Reshaping a helical minibinder against ATP synthase subunit E

Our starting design was a 63-residue minibinder, modelled with two helices lying against a largely helical surface of ATP synthase subunit E from Gammaproteobacteria. Everything said here about structures and binding comes from computational prediction, and none of it was measured.

The target sequence, possibly a single domain of the protein: MTAAMHPEGKASVGVQELIEKLRKQGVQNGRTEADKIISDAEAKAAELIKEAQTKADAIVGKAREEADFITKAGKEALQLAERNAILELKDYLLEQFSQQVTAVVSSSMEKEELLQKMILEVAGENNLRGEDNVEVVLPRKVIGVDELRSHPELVKKGPLLEFVTKQAADMLGEGVTFAIDDNTGIGFRLKDKDIEVELDDEAVAAVLLRHLQPRFRALLEGIVK

The starting binder: SSIEDRILIILIKEIIEELREQVKEIEKNMGDDDDEGKLLVPILKIEIESLEELLEELEEEVQ

A model of the two together, with the target as the first chain:
């Protein structure tokens, strides 16, 4: 307010204006430098954030790819295990079928009534009536030879043995002989022709299974996929 | 071979009857908890069906 204060001999007034000008310029320069430091720090921070985000995205992306691979591999392994279990089930069922046929044939071939029917069918067939020296082979187990050794008085009471000695021999005519073997079922030997027909449980089961296994397999494939 | 086919026809008929009897026995004795019986019955029925088809083929050939 006092404009009368012009101390010309007092260089302090001109010095104060210079000091004030330098102070304002120093403050402005300091602000400019501070603004640059802040701007550089913000750019560096933005760069670090960008680099961190890029690395995080890569980590997450790789983890997702690995998880997808494991999931797909696990699903494929389960599907393969299911298919293998189904194939093993089919193979098991085919084996059980084959064993069942063999067991039923073996048990049926132990029945004296069935063997009598088979002998009668052969004896009534014209193919054997023209043959000489026919030998009929009978199963030892069914005729009870071991039991007869213990009780020889029972020789006359074996139904198959009685059938063979009295009835089948008359039907087959002269030249028919009988033999006993350890086989199951019956056999026929044409001695003049050196031909042997064997109808034991193993041979019959093999013939039946040759026809039945393809049919059973086809039925299984229709049911179990 | 004609004799063998005729003998096979006799055997197959007997086997079918035996299998049918086995099915009846299993079904008669089968409880709700008989898992083995529930598996065996369908298998035996398939065996019977297969044998019946073979029997028809053999009977036609013998005729």
């Amino acid at each position: 307010m006092t404009a009368a204060m012009h101390p010309e001999g007092k260089a302090s007034v001109g010095v104060q204006e210079l000091i004030e000008k330098l102070r304002k310029q120093g403050v402005q320069n300091g602000r400019t430098e501070a603004d640059k430091i802040i701007s550089d720090a913000e750019a560096k921070a933005a760069e670090l954030i960008k680099e961190a985000q890029t690395k995080a995205d890569a980590i997450v992306g790789k983890a997702r790819e690995e998880a997808d691979f494991i999931t797909k591999a696990g699903k494929e392994a389960l599907q393969l295990a299911e298919r293998n279990a189904i194939l093993e089930l089919k193979d098991y069922l085919l084996e059980q079928f084959s064993q069942q046929v063999t067991a039923v044939v073996s048990s049926s071939m132990e029945k004296e009534e069935l063997l009598q029917k088979m002998i009668l069918e052969v004896a009534g067939e014209n193919n054997l009536r023209g043959e000489d020296n026919v030998e009929v082979v009978l199963p030892r187990k069914v005729i009870g030879v071991d039991e007869l050794r213990s009780h020889p008085e029972l020789v006359k009471k074996g139904p198959l043995l009685e059938f063979v000695t009295k009835q089948a021999a008359d039907m087959l005519g002269e030249g028919v002989t009988f033999a006993i073997d350890d086989n199951t079922g019956i056999g026929f030997r044409l001695k003049d022709k050196d031909i042997e027909v064997e109808l034991d449980d193993e041979a019959v089961a093999a013939v039946l299974l040759r026809h039945l296994q393809p049919r059973f397999r086809a039925l299984l494939e229709g049911i179990v996929k | 071979s004609s004799i063998e086919d005729r003998i096979l026809i006799i055997l197959i008929k007997e086997i079918i009857e035996e299998l049918r009897e086995q099915v009846k026995e299993i079904e008669k004795n089968m409880g709700d908890d008989d898992d083995e019986g529930k598996l065996l019955v369908p298998i035996l029925k398939i065996e019977i069906e297969s044998l019946e088809e073979l029997l028809e083929e053999l009977e036609e050939e013998v005729q």

On the binder's first helix, I7, L11, I12 and I15 met hydrophobic target residues including M118, V204, L208 and V104, while R6, E14 and E18 formed salt bridges. On its second helix, I43, I46, L51 and L54 covered the target's L93, F216, L219 and L212, and E53 and E57 paired with the target's R215. This was the initial working design. Swaps always refer to binder residues.

The first design combined L44I, I46L and E47D, and it scored about level with the start. Positions 44 and 47 both lost contact with the target's Q100, although the shorter D47 still reached F97. L46 kept the target's F216 and L219 and added I223. Losses and gains may have cancelled, or mattered little.

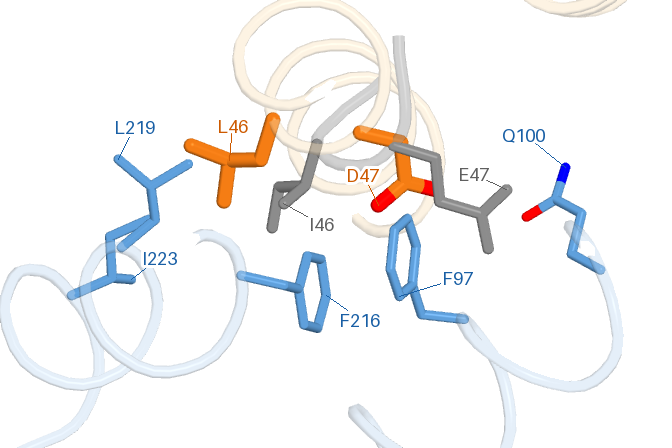
I46L and E47D beside the target's F97, Q100, F216, L219 and I223, with old side chains in gray, new ones in orange and target residues in blue. Here and below, any dashes link polar atoms that lie close in one sampled model; the text follows the consensus of the predictions, so the two can differ.

With I10E, E14D and L19V, the design was inferior by the score, and the prediction could no longer place the binder reliably. I10 had rested against the target's K117 and E121, E14 had bridged to K111 and touched L114, and L19 had only grazed the target. A new acid near E121 or a shorter reach toward K111 could be responsible, but the swaps were not separated.

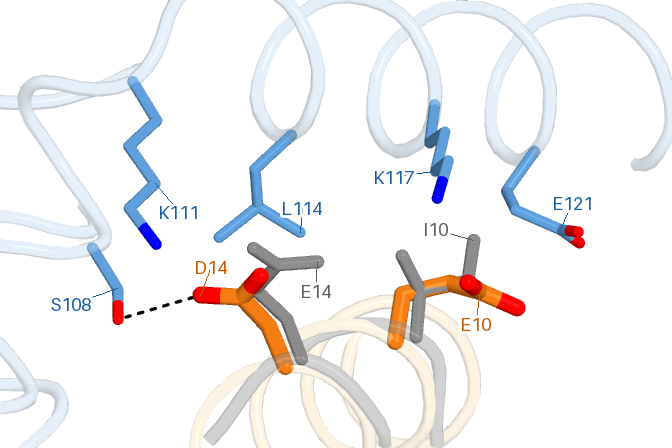
E14D and I10E near the target's S108, K111, L114, K117 and E121.

E27R left the predicted binding essentially unchanged. Neither side chain made lasting contact with the target, which probably explains why reversing the charge mattered so little.

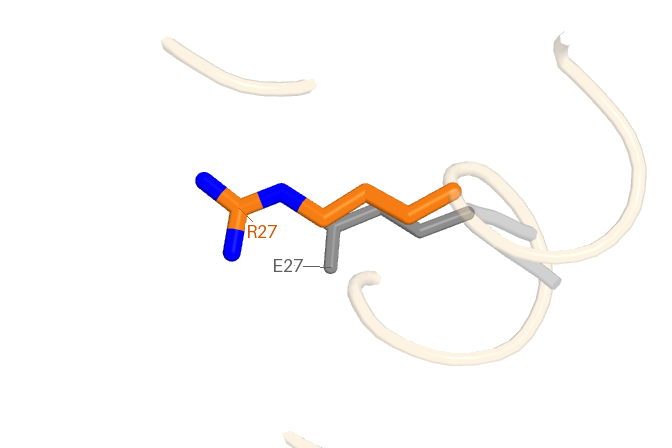
E27R, with no target residue close enough to be drawn.

S2H likewise made no real difference in silico. At the binder's N-terminus, neither the serine nor the larger histidine engaged the target consistently.

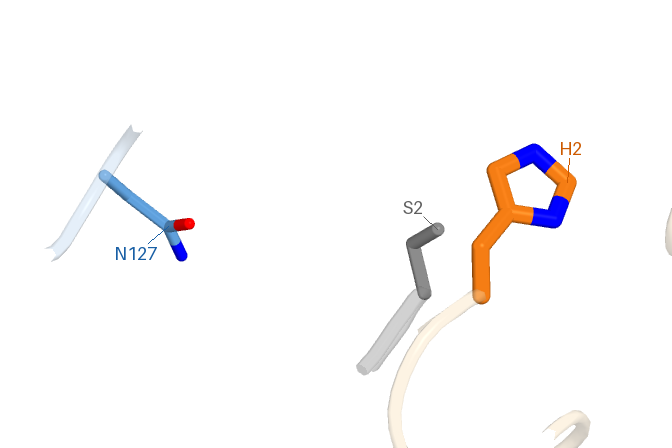
S2H near the target's N127.

A design carrying I12Y, I43L and L54Q underperformed in silico, with no dependable placement on the target. I12 had touched the target's L208, I43 its L93, and L54 its H211 and L212. A bulky tyrosine or a polar glutamine might fit poorly against these leucines, though no single swap can be blamed.

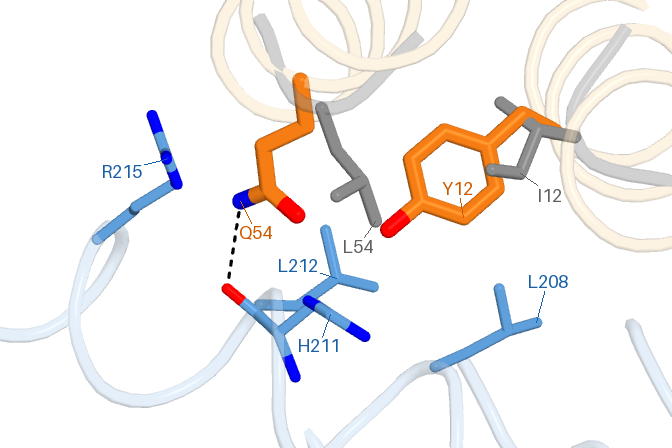
L54Q and I12Y among the target's L208, H211, L212 and R215.

S50I neither improved nor worsened the modelled interface appreciably. The serine had only brushed the target, whereas isoleucine leaned firmly on R215, F216 and L219. Meanwhile the binder's L11 lost the target's M109 and L114, so the local gain may have been offset elsewhere. The start remained the working design.

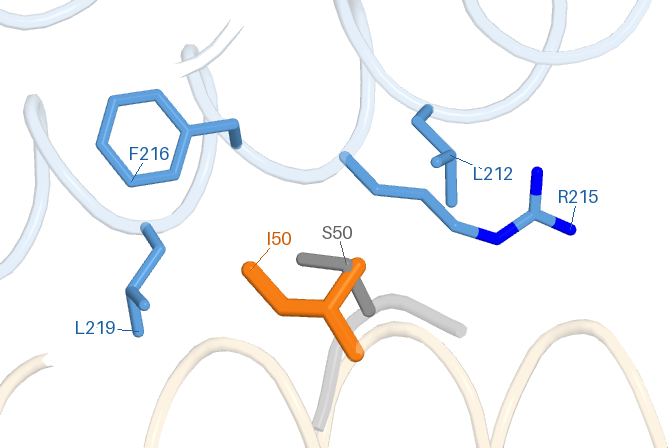
S50I beside the target's L212, R215, F216 and L219.

Next came R6I, I7V and E47Q, and this design was expected to be a far stronger binder. R6 had touched the target's E121 and formed a salt bridge with E125; I6 gave up the bridge, kept E121 and reached V122. The smaller V7 let go of V122 but retained M118 and L199. On the second helix, Q47 kept the target's F97 and traded Q100 for F216. Elsewhere, the binder's I3 moved from the target's N127 to F188, and I10 gained M118.

Plausibly the first helix settled more snugly onto hydrophobic surface, while a neutral amide suited the two phenylalanines better than an acid had. The credit belongs to the swaps as a group, and all three were carried into the new working design.

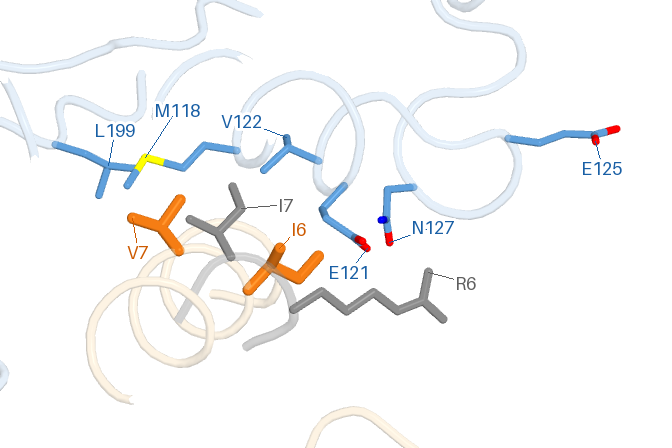
I7V and R6I with the target's M118, E121, V122, E125, N127 and L199.

The modelled interface improved again with I46A. In the working design, I46 had touched the target's F216, L219 and I223. Alanine kept the first two, while the binder's P42 took over I223 and I43 gained F216. This suggests that a small side chain let the second helix sit closer, outweighing losses on the first helix such as the salt bridge from E14 to the target's K111. A46 joined the working design.

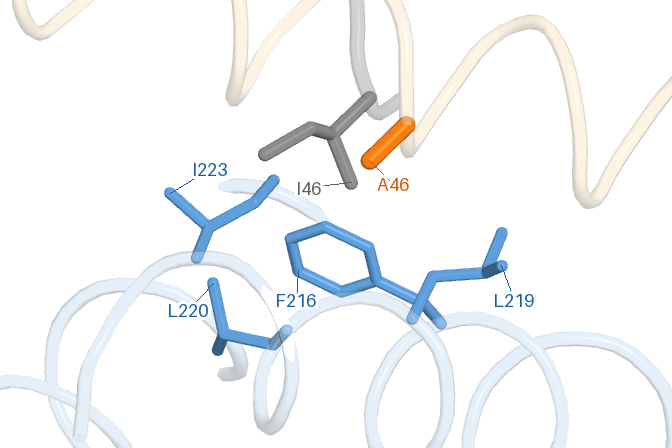
I46A facing the target's F216, L219, L220 and I223.

E18V scored much the same as that working design. By now E18 simply rested against the target's V104, and valine did likewise, so the charge seemed dispensable. The binder's E14 regained its salt bridge, without evident benefit.

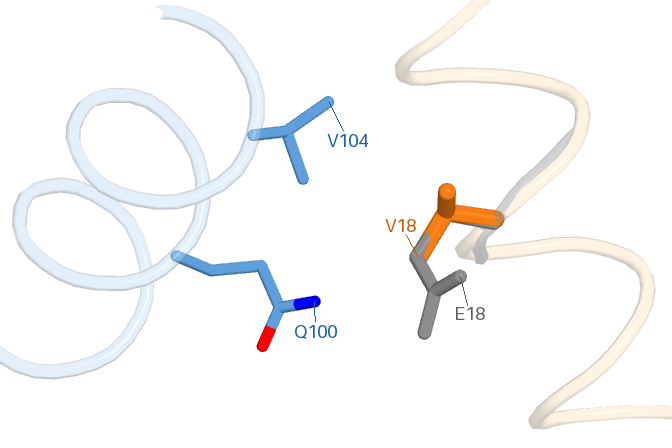
E18V next to the target's Q100 and V104.

With S50V, the modelled interface deteriorated. S50 now touched the target's R215 and F216, and valine added L212 and L219. However, the binder's P42 lost I223 and A46 lost F216. In this setting, a branched side chain may have propped the second helix away from the target.

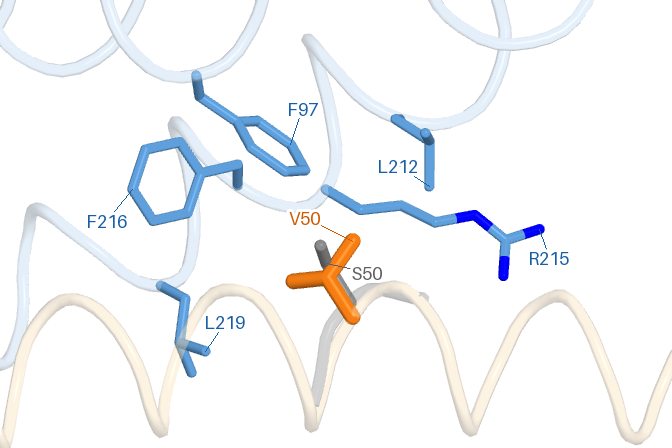
S50V among the target's F97, L212, R215, F216 and L219.

Q22E brought no clear change in predicted affinity. Glutamate turned a glancing contact with the target's Q100 into a hydrogen bond, but such bonds at the edge of an interface compete with water and often add little.

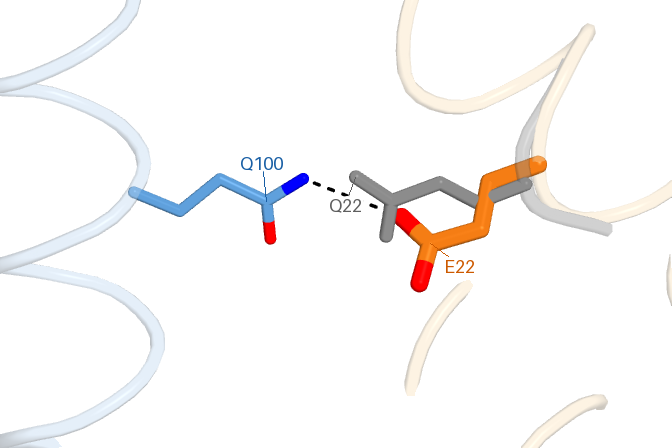
Q22E beside the target's Q100.

The design with E4Q also performed on a par in silico. Both side chains lay against the target's L199, a contact that presumably depends on their shared carbon stem more than on charge.

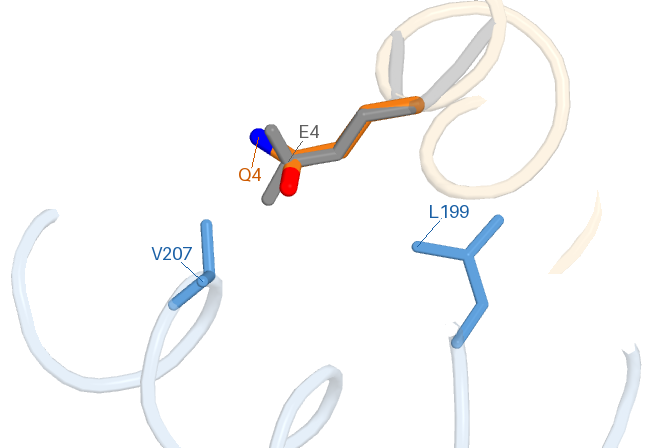
E4Q near the target's L199 and V207.

A46M was expected to be a weaker binder than the working design. Methionine kept the target's F216 and L219 and reached I223, as isoleucine once had, but the binder's P42, I43 and S50 lost I223, F216 and R215 respectively. This supported the inference that bulk at position 46 holds its neighbours off the target.

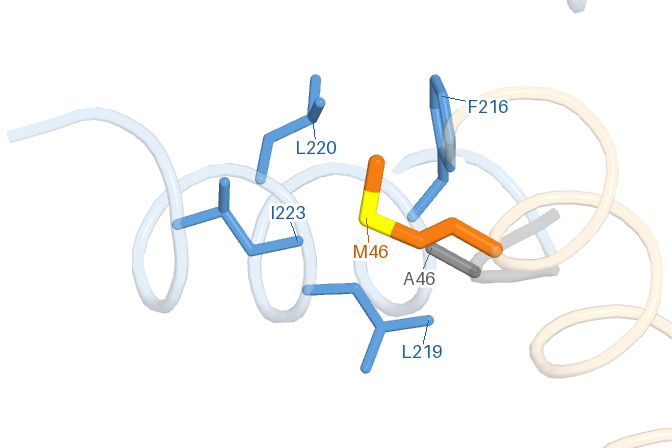
A46M against the target's F216, L219, L220 and I223.

Together, L39F, E49K and S50V produced a design about equal by the score. F39 reached the target's L89, where leucine had made no lasting contact, and K49 touched L219 just as glutamate had. V50 added the target's F97 and L219, while the binder's P42 again lost I223. Since S50V alone had underperformed, its companions may have compensated, perhaps through the phenylalanine. The working design stayed as it was.

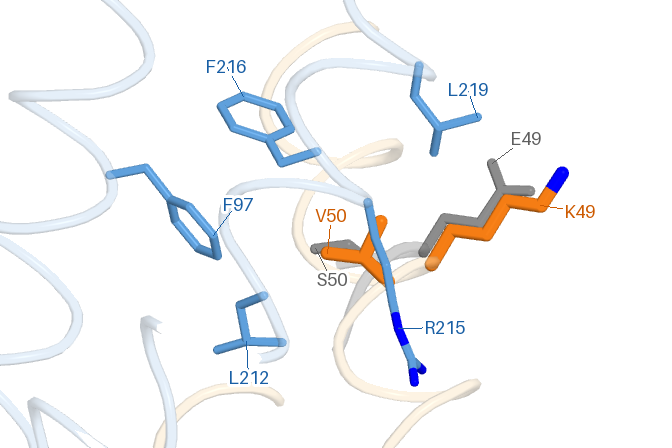
S50V and E49K with the target's F97, L212, R215, F216 and L219.

The combination of I10A, E18V and P42N was inferior by the score. I10 had spanned the target's K117, M118 and E121, whereas alanine merely skimmed L114. V18 and N42 kept their predecessors' contacts with V104 and I223, but the binder's I6 lost V122 and L11 lost M118. E18V alone had been neutral, so the shortened residue 10 is a likely cause, although P42N cannot be excluded.

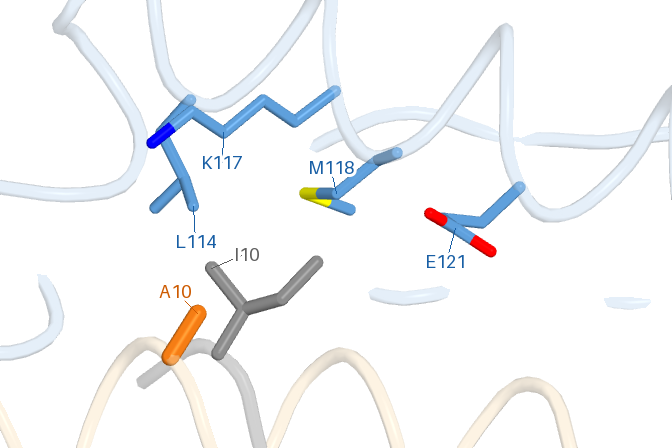
I10A near the target's L114, K117, M118 and E121.

The best design overall therefore carried R6I, I7V, I46A and E47Q. It far outperformed the start in silico, and its interface was predicted with confidence.

The final binder: SSIEDIVLIILIKEIIEELREQVKEIEKNMGDDDDEGKLLVPILKAQIESLEELLEELEEEVQ

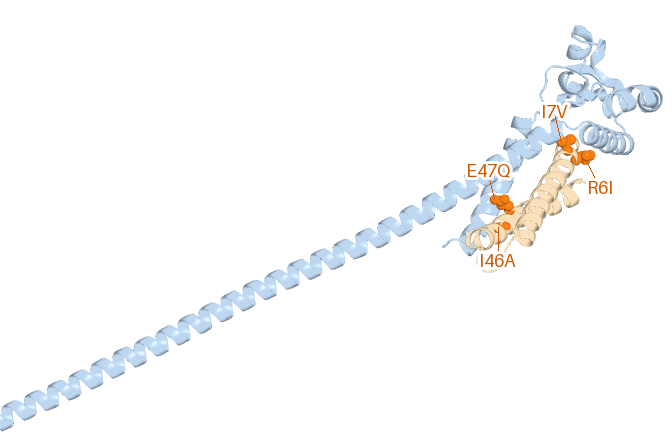
The whole final complex, with the target in pale blue, the binder in pale orange and the side chains that differ from the start as orange spheres.

For this target, the predictions favor a first helix with aliphatic side chains at binder positions 3, 6, 7, 10, 11, 12 and 15, covering the target's V104, M118, V122, F188, L199, V204 and L208. Isoleucine at 6 and valine at 7 were favored as a set with neutral glutamine at 47. On the second helix, they favor alanine at 46, with a small serine beside it at 50, against the target's F216. The best model also retained hydrophobic residues at 43, 51 and 54, and acids at 53 and 57 facing the target's R215, though none was tested alone.

The predictions argue against bulk at 46 and against valine alone at 50 once A46 is present. More tentatively, they discourage shrinking or charging position 10 and placing bulky or polar residues against the target's L208 and L212. Binder positions 2, 4, 18, 22 and 27 tolerated the swaps tried, and an extra hydrogen bond or salt bridge at the margins brought no clear predicted gain.